# Side-chain replacements in a nanobody against an archaeal ArsR regulator

The surface this nanobody covers consists mainly of short strands and the loops between them, with a helix at one edge. It belongs to an archaeal transcriptional regulator of the ArsR family and offers both hydrophobic side chains and exposed backbone. All structures and binding effects here are computed, with no experimental measurement behind them.

Target sequence: MPIGDLDLAILSFVADNPSSTVTDAAKELFHPDDVEKLRRRDTMLRHRYKNLCVRDLLQSEKSGNRTLYSINPEKAIFGAGLQNLEIGGHKWEIPDLASDYCIVLIMDGKVEVHSLDELDLRW

Starting nanobody: QVQLQESGGGLVQAGESLRLSCAASGGTSDLYSMGWFRQAPGKEREFVASIIVSADIKYAMDFVKGRFTISRDNSKNTLYLQMNSLKPEDTAVYYCAAIGRYIITRREEHYDYWGQGTQVTVSS

Predicted starting complex, target first:
Amino acid sequence: MPIGDLDLAILSFVADNPSSTVTDAAKELFHPDDVEKLRRRDTMLRHRYKNLCVRDLLQSEKSGNRTLYSINPEKAIFGAGLQNLEIGGHKWEIPDLASDYCIVLIMDGKVEVHSLDELDLRW
Amino acid sequence: QVQLQESGGGLVQAGESLRLSCAASGGTSDLYSMGWFRQAPGKEREFVASIIVSADIKYAMDFVKGRFTISRDNSKNTLYLQMNSLKPEDTAVYYCAAIGRYIITRREEHYDYWGQGTQVTVSS
């Protein structure tokens, strides 16, 4: 499943809010105005969170009845003004982006670079 | 409160090496990345290199590639900058800096904590 704008928004939210829940993200990303809308967004996000964890981009930890999420700092790397990175002794050229703000994702033996400037969350 | 203290600066001749150290204390478990900046007389402060504290992930400017190596000793909360083949144009005050947010960047305005600086002077 390809990484889309919703996944990037989740990663950005979790980076800014370590040890947060899916419900926390649903509230911040969508601002639902009733419980049923919150539940619908929460359910949708839980599917994306599961996939991000399978790809090792997020890490999870149980705390009572809650699951708390954080960024895997070895796999999801936020950057500004980057031109290259050295990862495990390997030098990676970062594509020149129109944006000063990006995320580098290391997954499935590949490196993907995504701009974080304009995310489309029309879901 | 995170505090950073640089050391290892001094006067050297062109072609020689120096190793700068930056000791971090006070709340260091919250640090995500650390880096080095430098400021030559009459110039703006510029990014040199940075490292993610918990991973072997580094970013360095082209003007120092092959000559400078950034590293960290996690057991001592100490950041290093090994500077080889020094040139007169490397003369500057070198600053250690750190970020508590998940970002690696060359933008100085993103850095939360700064050291006092250590002078490096390279004579020809």

Residues are numbered sequentially along each chain, not by an antibody scheme. Each step modifies the parent sequence, the best design so far, and is compared with it.

## Step 1: Y102F

Y102F, in the binder's CDR3, sharply reduces predicted binding. Tyr102 rests against target Ala15 and Ile71, whereas the phenylalanine variant cannot be placed reliably. Only a hydroxyl is removed, and it has no identified hydrogen bond to the target, so the contacts leave the loss unexplained.

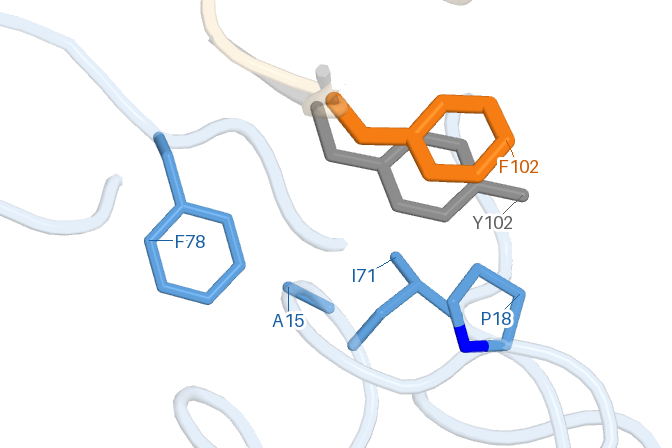
Y102F near target Ala15, Ile71 and Phe78, with the old side chain gray, the new one orange and target residues blue. In every panel, a dashed line is a polar contact in that particular model; the description keeps to bonds found in a majority of the models.

## Step 2: Y102I

Y102I comes out behind in the prediction. Again the fit against target Ala15 and Ile71 gives way to an uncertain binding mode. Isoleucine and phenylalanine are both hydrophobic, so that property alone appears insufficient here. Tyr102 stays.

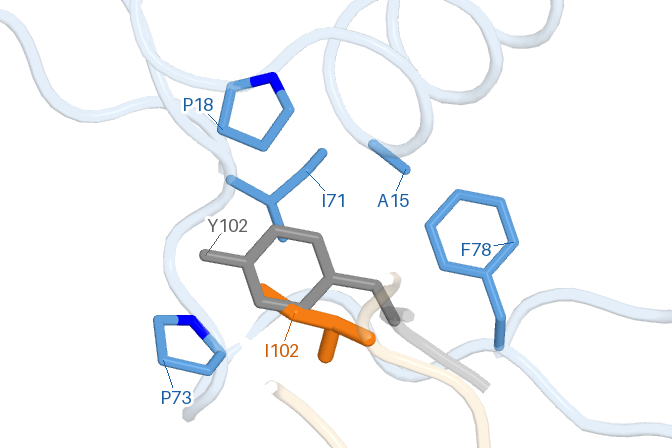
Y102I near target Ala15, Ile71 and Pro73.

## Step 3: Y32P

With Y32P in CDR1, the nanobody is less likely to bind, by the model. Tyr32 only grazes target Pro73, Ala76 and Ile77, yet the proline variant has no dependable placement. Proline restricts the backbone and may distort the loop. The parent is kept.

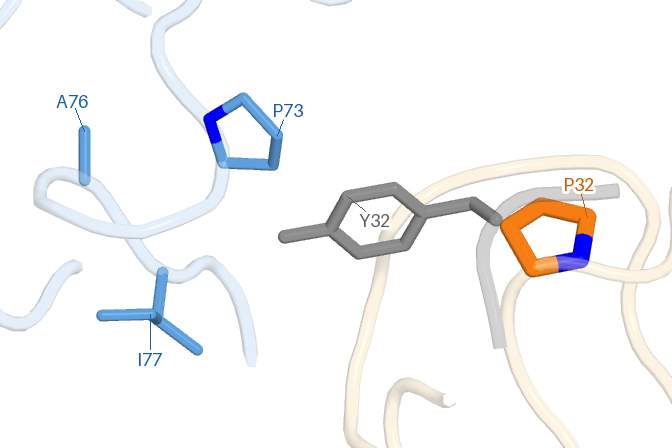
Y32P beside target Pro73, Ala76 and Ile77.

## Step 4: Y59M

Y59M, in CDR2, improves predicted binding. Tyr59 hydrogen-bonds to the backbone of target Gly81 and Gln83 and lies against Leu82 and Asn84. Methionine gives up those bonds and packs against Leu82 and Gln83.

New hydrogen bonds form nearby, from the binder's Ala60 backbone and Asp62 to target Asn84, and between the backbones of binder Arg106 and target Ala80. A slimmer, flexible side chain may let these neighbors settle closer. Met59 enters the parent sequence.

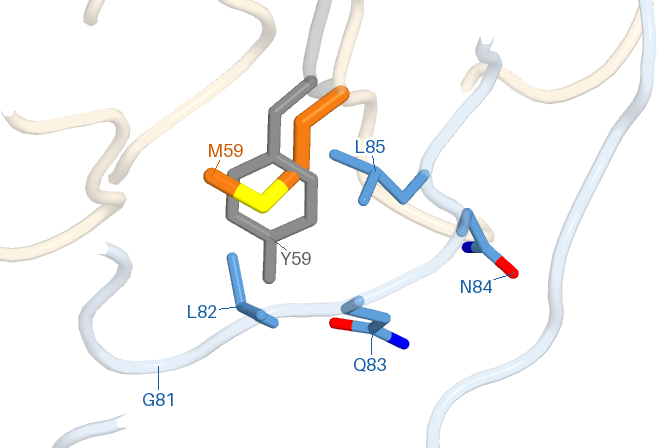
Y59M beside the target segment from Gly81 to Leu85.

## Step 5: I52M/I57N

The CDR2 pair I52M/I57N scores below the parent in the prediction. Ile52 brushes target Ile77, and Ile57 packs against Ile77 and Ile87; neither new residue keeps a consistent contact. The binder shifts, and its Lys58 exchanges target Glu86 for Gly88 as a backbone partner. Polar asparagine seems ill suited to this hydrophobic patch, but the two effects cannot be separated. Both isoleucines stay.

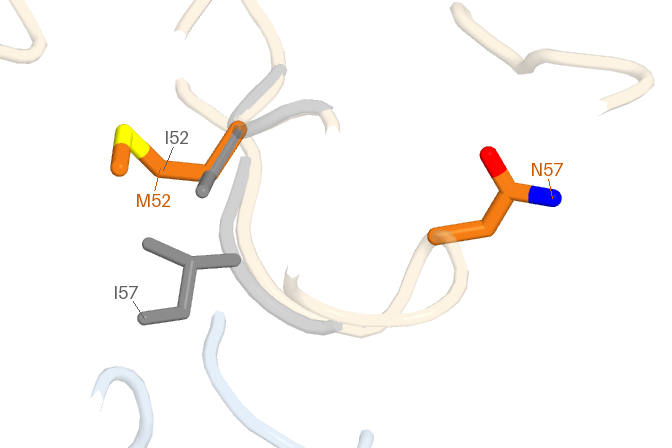
I52M/I57N with the old binder superimposed on the new pose, and no target residue near enough to draw.

## Step 6: R107Y

R107Y, in CDR3, comes out ahead in the prediction. Arg107 forms a salt bridge with target Asp100. Tyrosine reaches the same aspartate with a hydrogen bond and also lies against target Ala80 and Gly81. Such small residues leave room for a flat ring, and the added packing probably outweighs the lost charge pair. Tyr107 is carried forward.

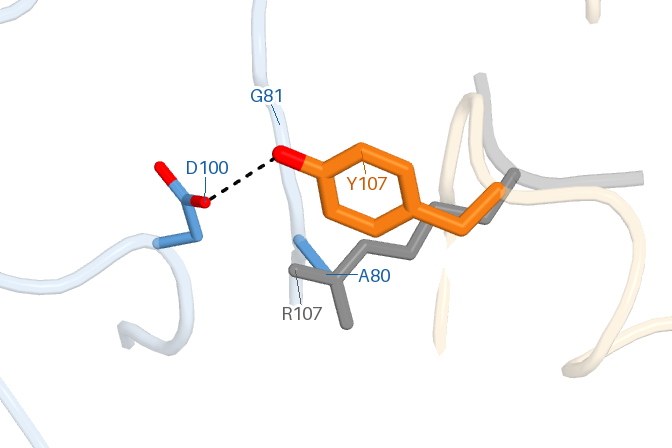
R107Y with target Ala80, Gly81 and Asp100.

## Step 7: D56I

D56I, in CDR2, leaves predicted binding essentially unchanged. Isoleucine loses aspartate's packing against target Gly88 but retains the backbone hydrogen bond to it, which needs no particular side chain. Elsewhere, binder Tyr32 gains contact with target Pro73, while binder Asp62 loses a bond to target Gln83. Asp56 is retained.

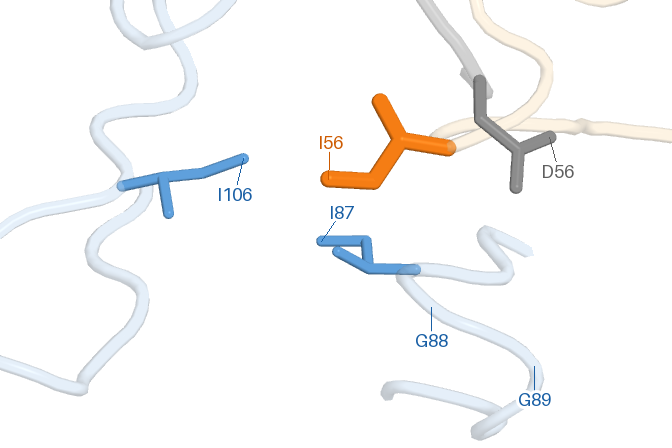
D56I near target Ile87, Gly88 and Gly89.

## Step 8: M59K

M59K makes binding much less likely, by the model. Met59 now sits against target Leu82 and Leu85, whereas lysine only skims the stretch from Gly81 to Leu85. The binder's Ala60 and Met61 also lose their contacts with target Asn84 and Gln83. Lysine is long and flexible too, but its charged tip is probably unwelcome beside leucines. Met59 stays.

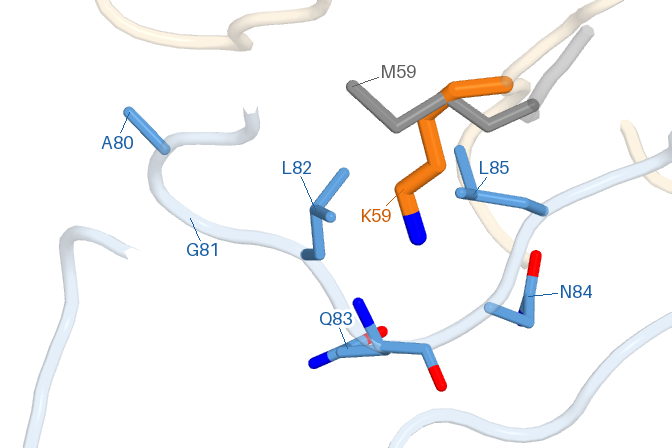
M59K with target Leu82, Gln83, Asn84 and Leu85.

## Step 9: D56T

D56T scores about level with the parent in the prediction. Threonine preserves the backbone bond to target Gly88 and adds packing and a hydrogen bond with Glu74, while binder Ile52 loses its packing on target Ile77. The new contacts bring no clear net gain, and the replacement is not adopted.

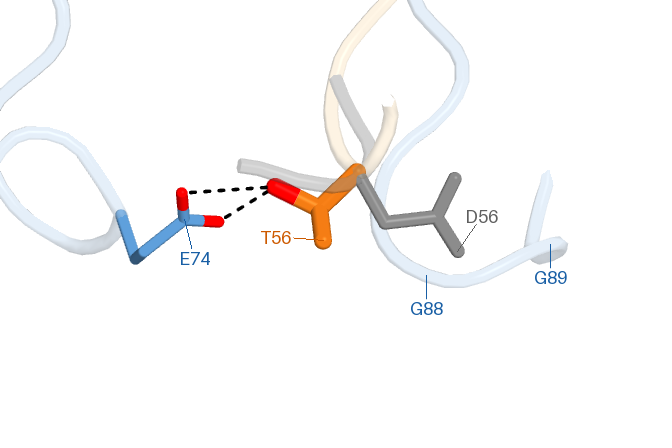
D56T with target Glu74, Gly88 and Gly89.

## Step 10: S54Q/T105A

Predicted binding is improved by S54Q/T105A, in CDR2 and CDR3 respectively. Gln54, like the serine before it, is only marginally in touch with target Pro73. Ala105 gives up threonine's packing and hydrogen bond with target Ala80.

Meanwhile binder His110 gains contact with Ala80, and binder Ile103 with target Phe78. The smaller residue may let CDR3 seat differently, but neither replacement is tested alone, so neither can take the credit. Both join the parent sequence.

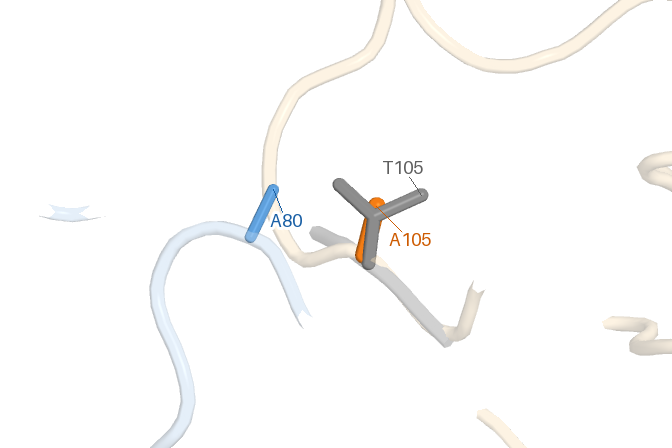
T105A beside target Ala80.

## Step 11: I57Y

I57Y reduces predicted binding. Ile57 packs against target Glu74, Ile77, Leu85 and Ile87. Tyrosine adds a hydrogen bond to the Glu74 backbone but loses Leu85, and binder Asp56 no longer packs on target Gly88. A compact, branched side chain seems to fit this patch better than a ring, and Ile57 remains.

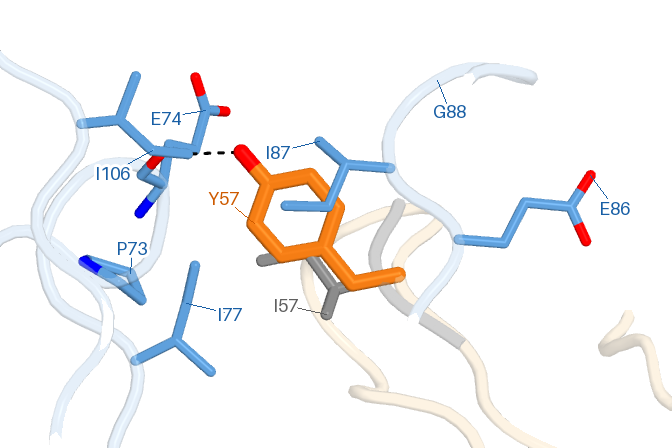
I57Y among target Glu74, Ile77 and Ile87.

## Step 12: Y102P

Y102P falls behind the parent in the prediction. Proline keeps tyrosine's contact with target Ala15 but loses Ile71. Its short reach or its backbone constraint may be responsible, although neither accounts for the phenylalanine result. Tyr102 is kept.

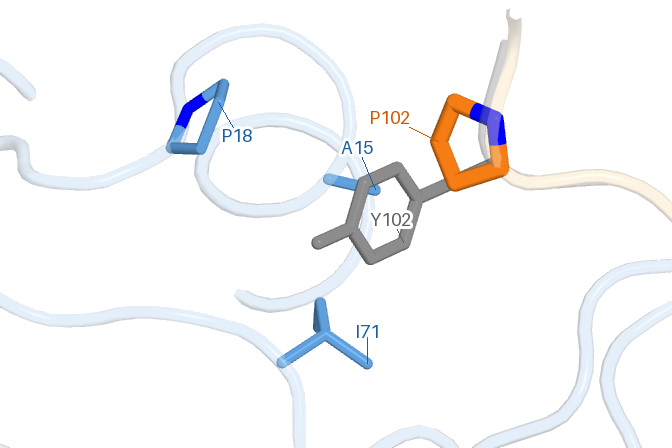
Y102P near target Ala15, Pro18 and Ile71.

## Step 13: D56K

The D56K variant is less likely to bind, by the model. Lysine makes only glancing contact with target Glu86 and Gly88, and the backbone bond to Gly88 disappears. Isoleucine and threonine both preserve that bond at no predicted cost, which suggests that it matters more than aspartate's charge. Asp56 stays.

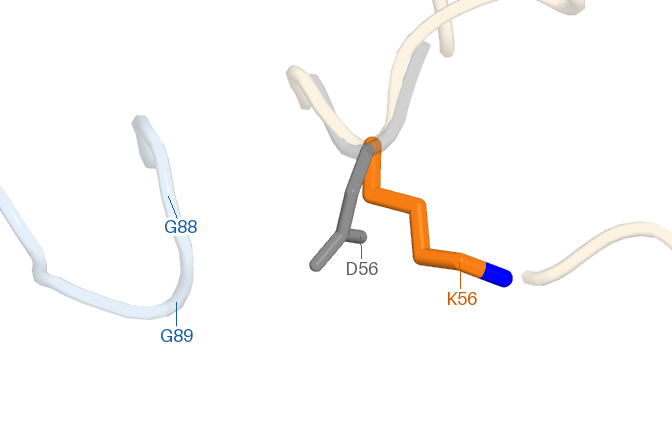
D56K beside target Gly88 and Gly89.

## Step 14: M59L

M59L scores below the parent for predicted binding. Leucine keeps methionine's contact with target Leu82 but misses Leu85. Binder Met61 loses its packing on target Gln83, and binder Arg106 trades a hydrogen bond to target Gly81 for one to Gln83. The position seems to need unbranched reach as well as hydrophobicity, and Met59 is retained.

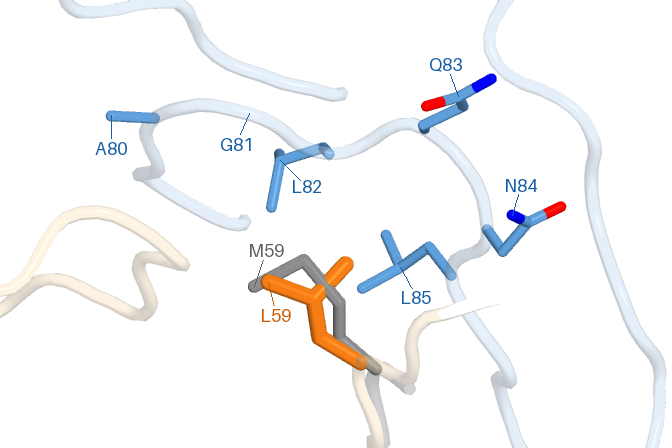
M59L with target Leu82, Gln83 and Leu85.

## Step 15: D56T

When D56T is made in the parent that now carries Gln54 and Ala105, predicted binding is again about unchanged. Threonine holds the backbone bond to target Gly88, adds another bond to that residue, and engages Glu74 through packing and hydrogen bonds. A richer set of contacts need not mean a better prediction, and the parent stands.

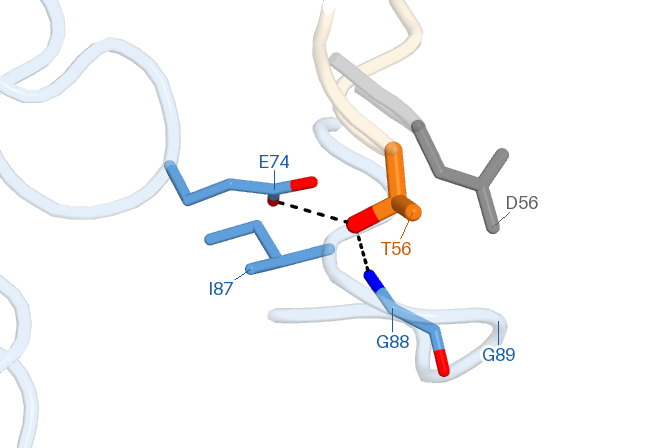
D56T with target Glu74, Ile87 and Gly88.

## Step 16: Y102S/I103R

Y102S/I103R comes out far behind in the prediction. In the parent, Tyr102 covers target Ala15 and Ile71, and Ile103 lies against target Phe78, Gly79 and Tyr101. The variant has no reliable binding mode. Small polar and large charged side chains plausibly suit these largely nonpolar sites poorly, though their separate effects are unknown. Neither is adopted.

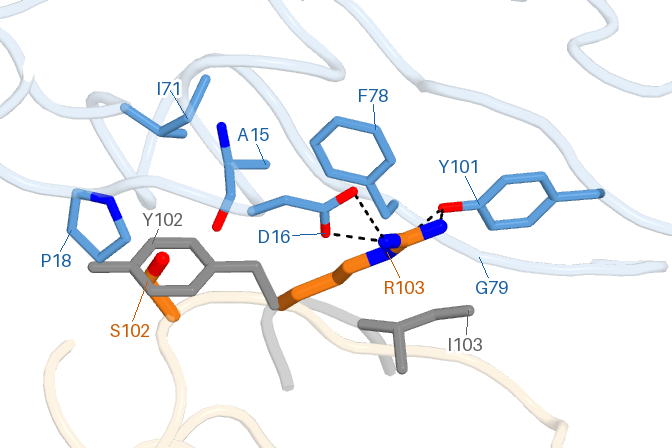
Y102S/I103R near target Ala15, Ile71, Phe78, Gly79 and Tyr101.

## The resulting design

The best design is the one from step 10, carrying S54Q/Y59M/T105A/R107Y. It scores far above the starting nanobody in the prediction, and its interface is modelled with confidence.

Final sequence: QVQLQESGGGLVQAGESLRLSCAASGGTSDLYSMGWFRQAPGKEREFVASIIVQADIKMAMDFVKGRFTISRDNSKNTLYLQMNSLKPEDTAVYYCAAIGRYIIARYEEHYDYWGQGTQVTVSS

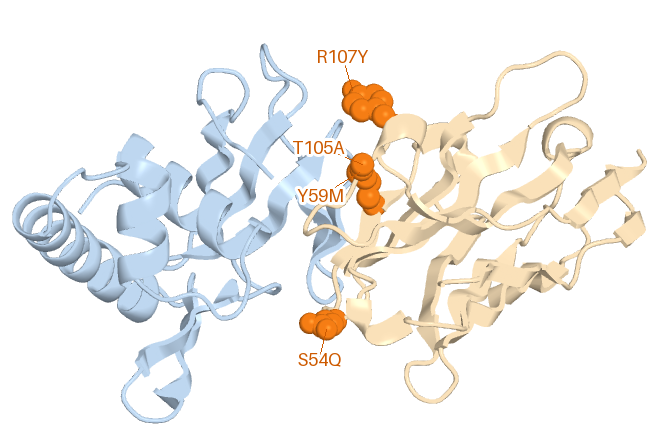
The final complex, with the target pale blue, the binder pale orange and side chains that differ from the start shown as orange spheres.

## What this target wants from a binder

The predictions favor backbone pairing supported by closely fitted hydrophobic side chains. In CDR2, the backbones of Asp56 and Lys58 bond to target Gly88 and Glu86. Position 56 accepts aspartate, isoleucine or threonine. Ile52 and Ile57 cover target Ile77, with Ile57 extending to Leu85 and Ile87. Position 59 does best with flexible, uncharged methionine against target Leu82 and Leu85, while the adjoining framework residues 60 to 62 engage target Gln83 and Asn84.

In CDR3, the predictions favor Tyr102 against target Ala15 and Ile71, and hydrophobic Ile103 against target Phe78, Gly79 and Tyr101. The backbones of binder Ile104 and Arg106 pair with target Phe78 and Ala80. Position 107 benefits from tyrosine, which packs over target Ala80 and Gly81 while bonding to Asp100. Gln54 and Ala105 are supported only as a pair.

By the model, the changes to avoid in the binder are lysine at 56 or 59, leucine at 59, tyrosine at 57, proline at 32, the I52M/I57N pair, and every tested departure from Tyr102, even one as conservative as phenylalanine.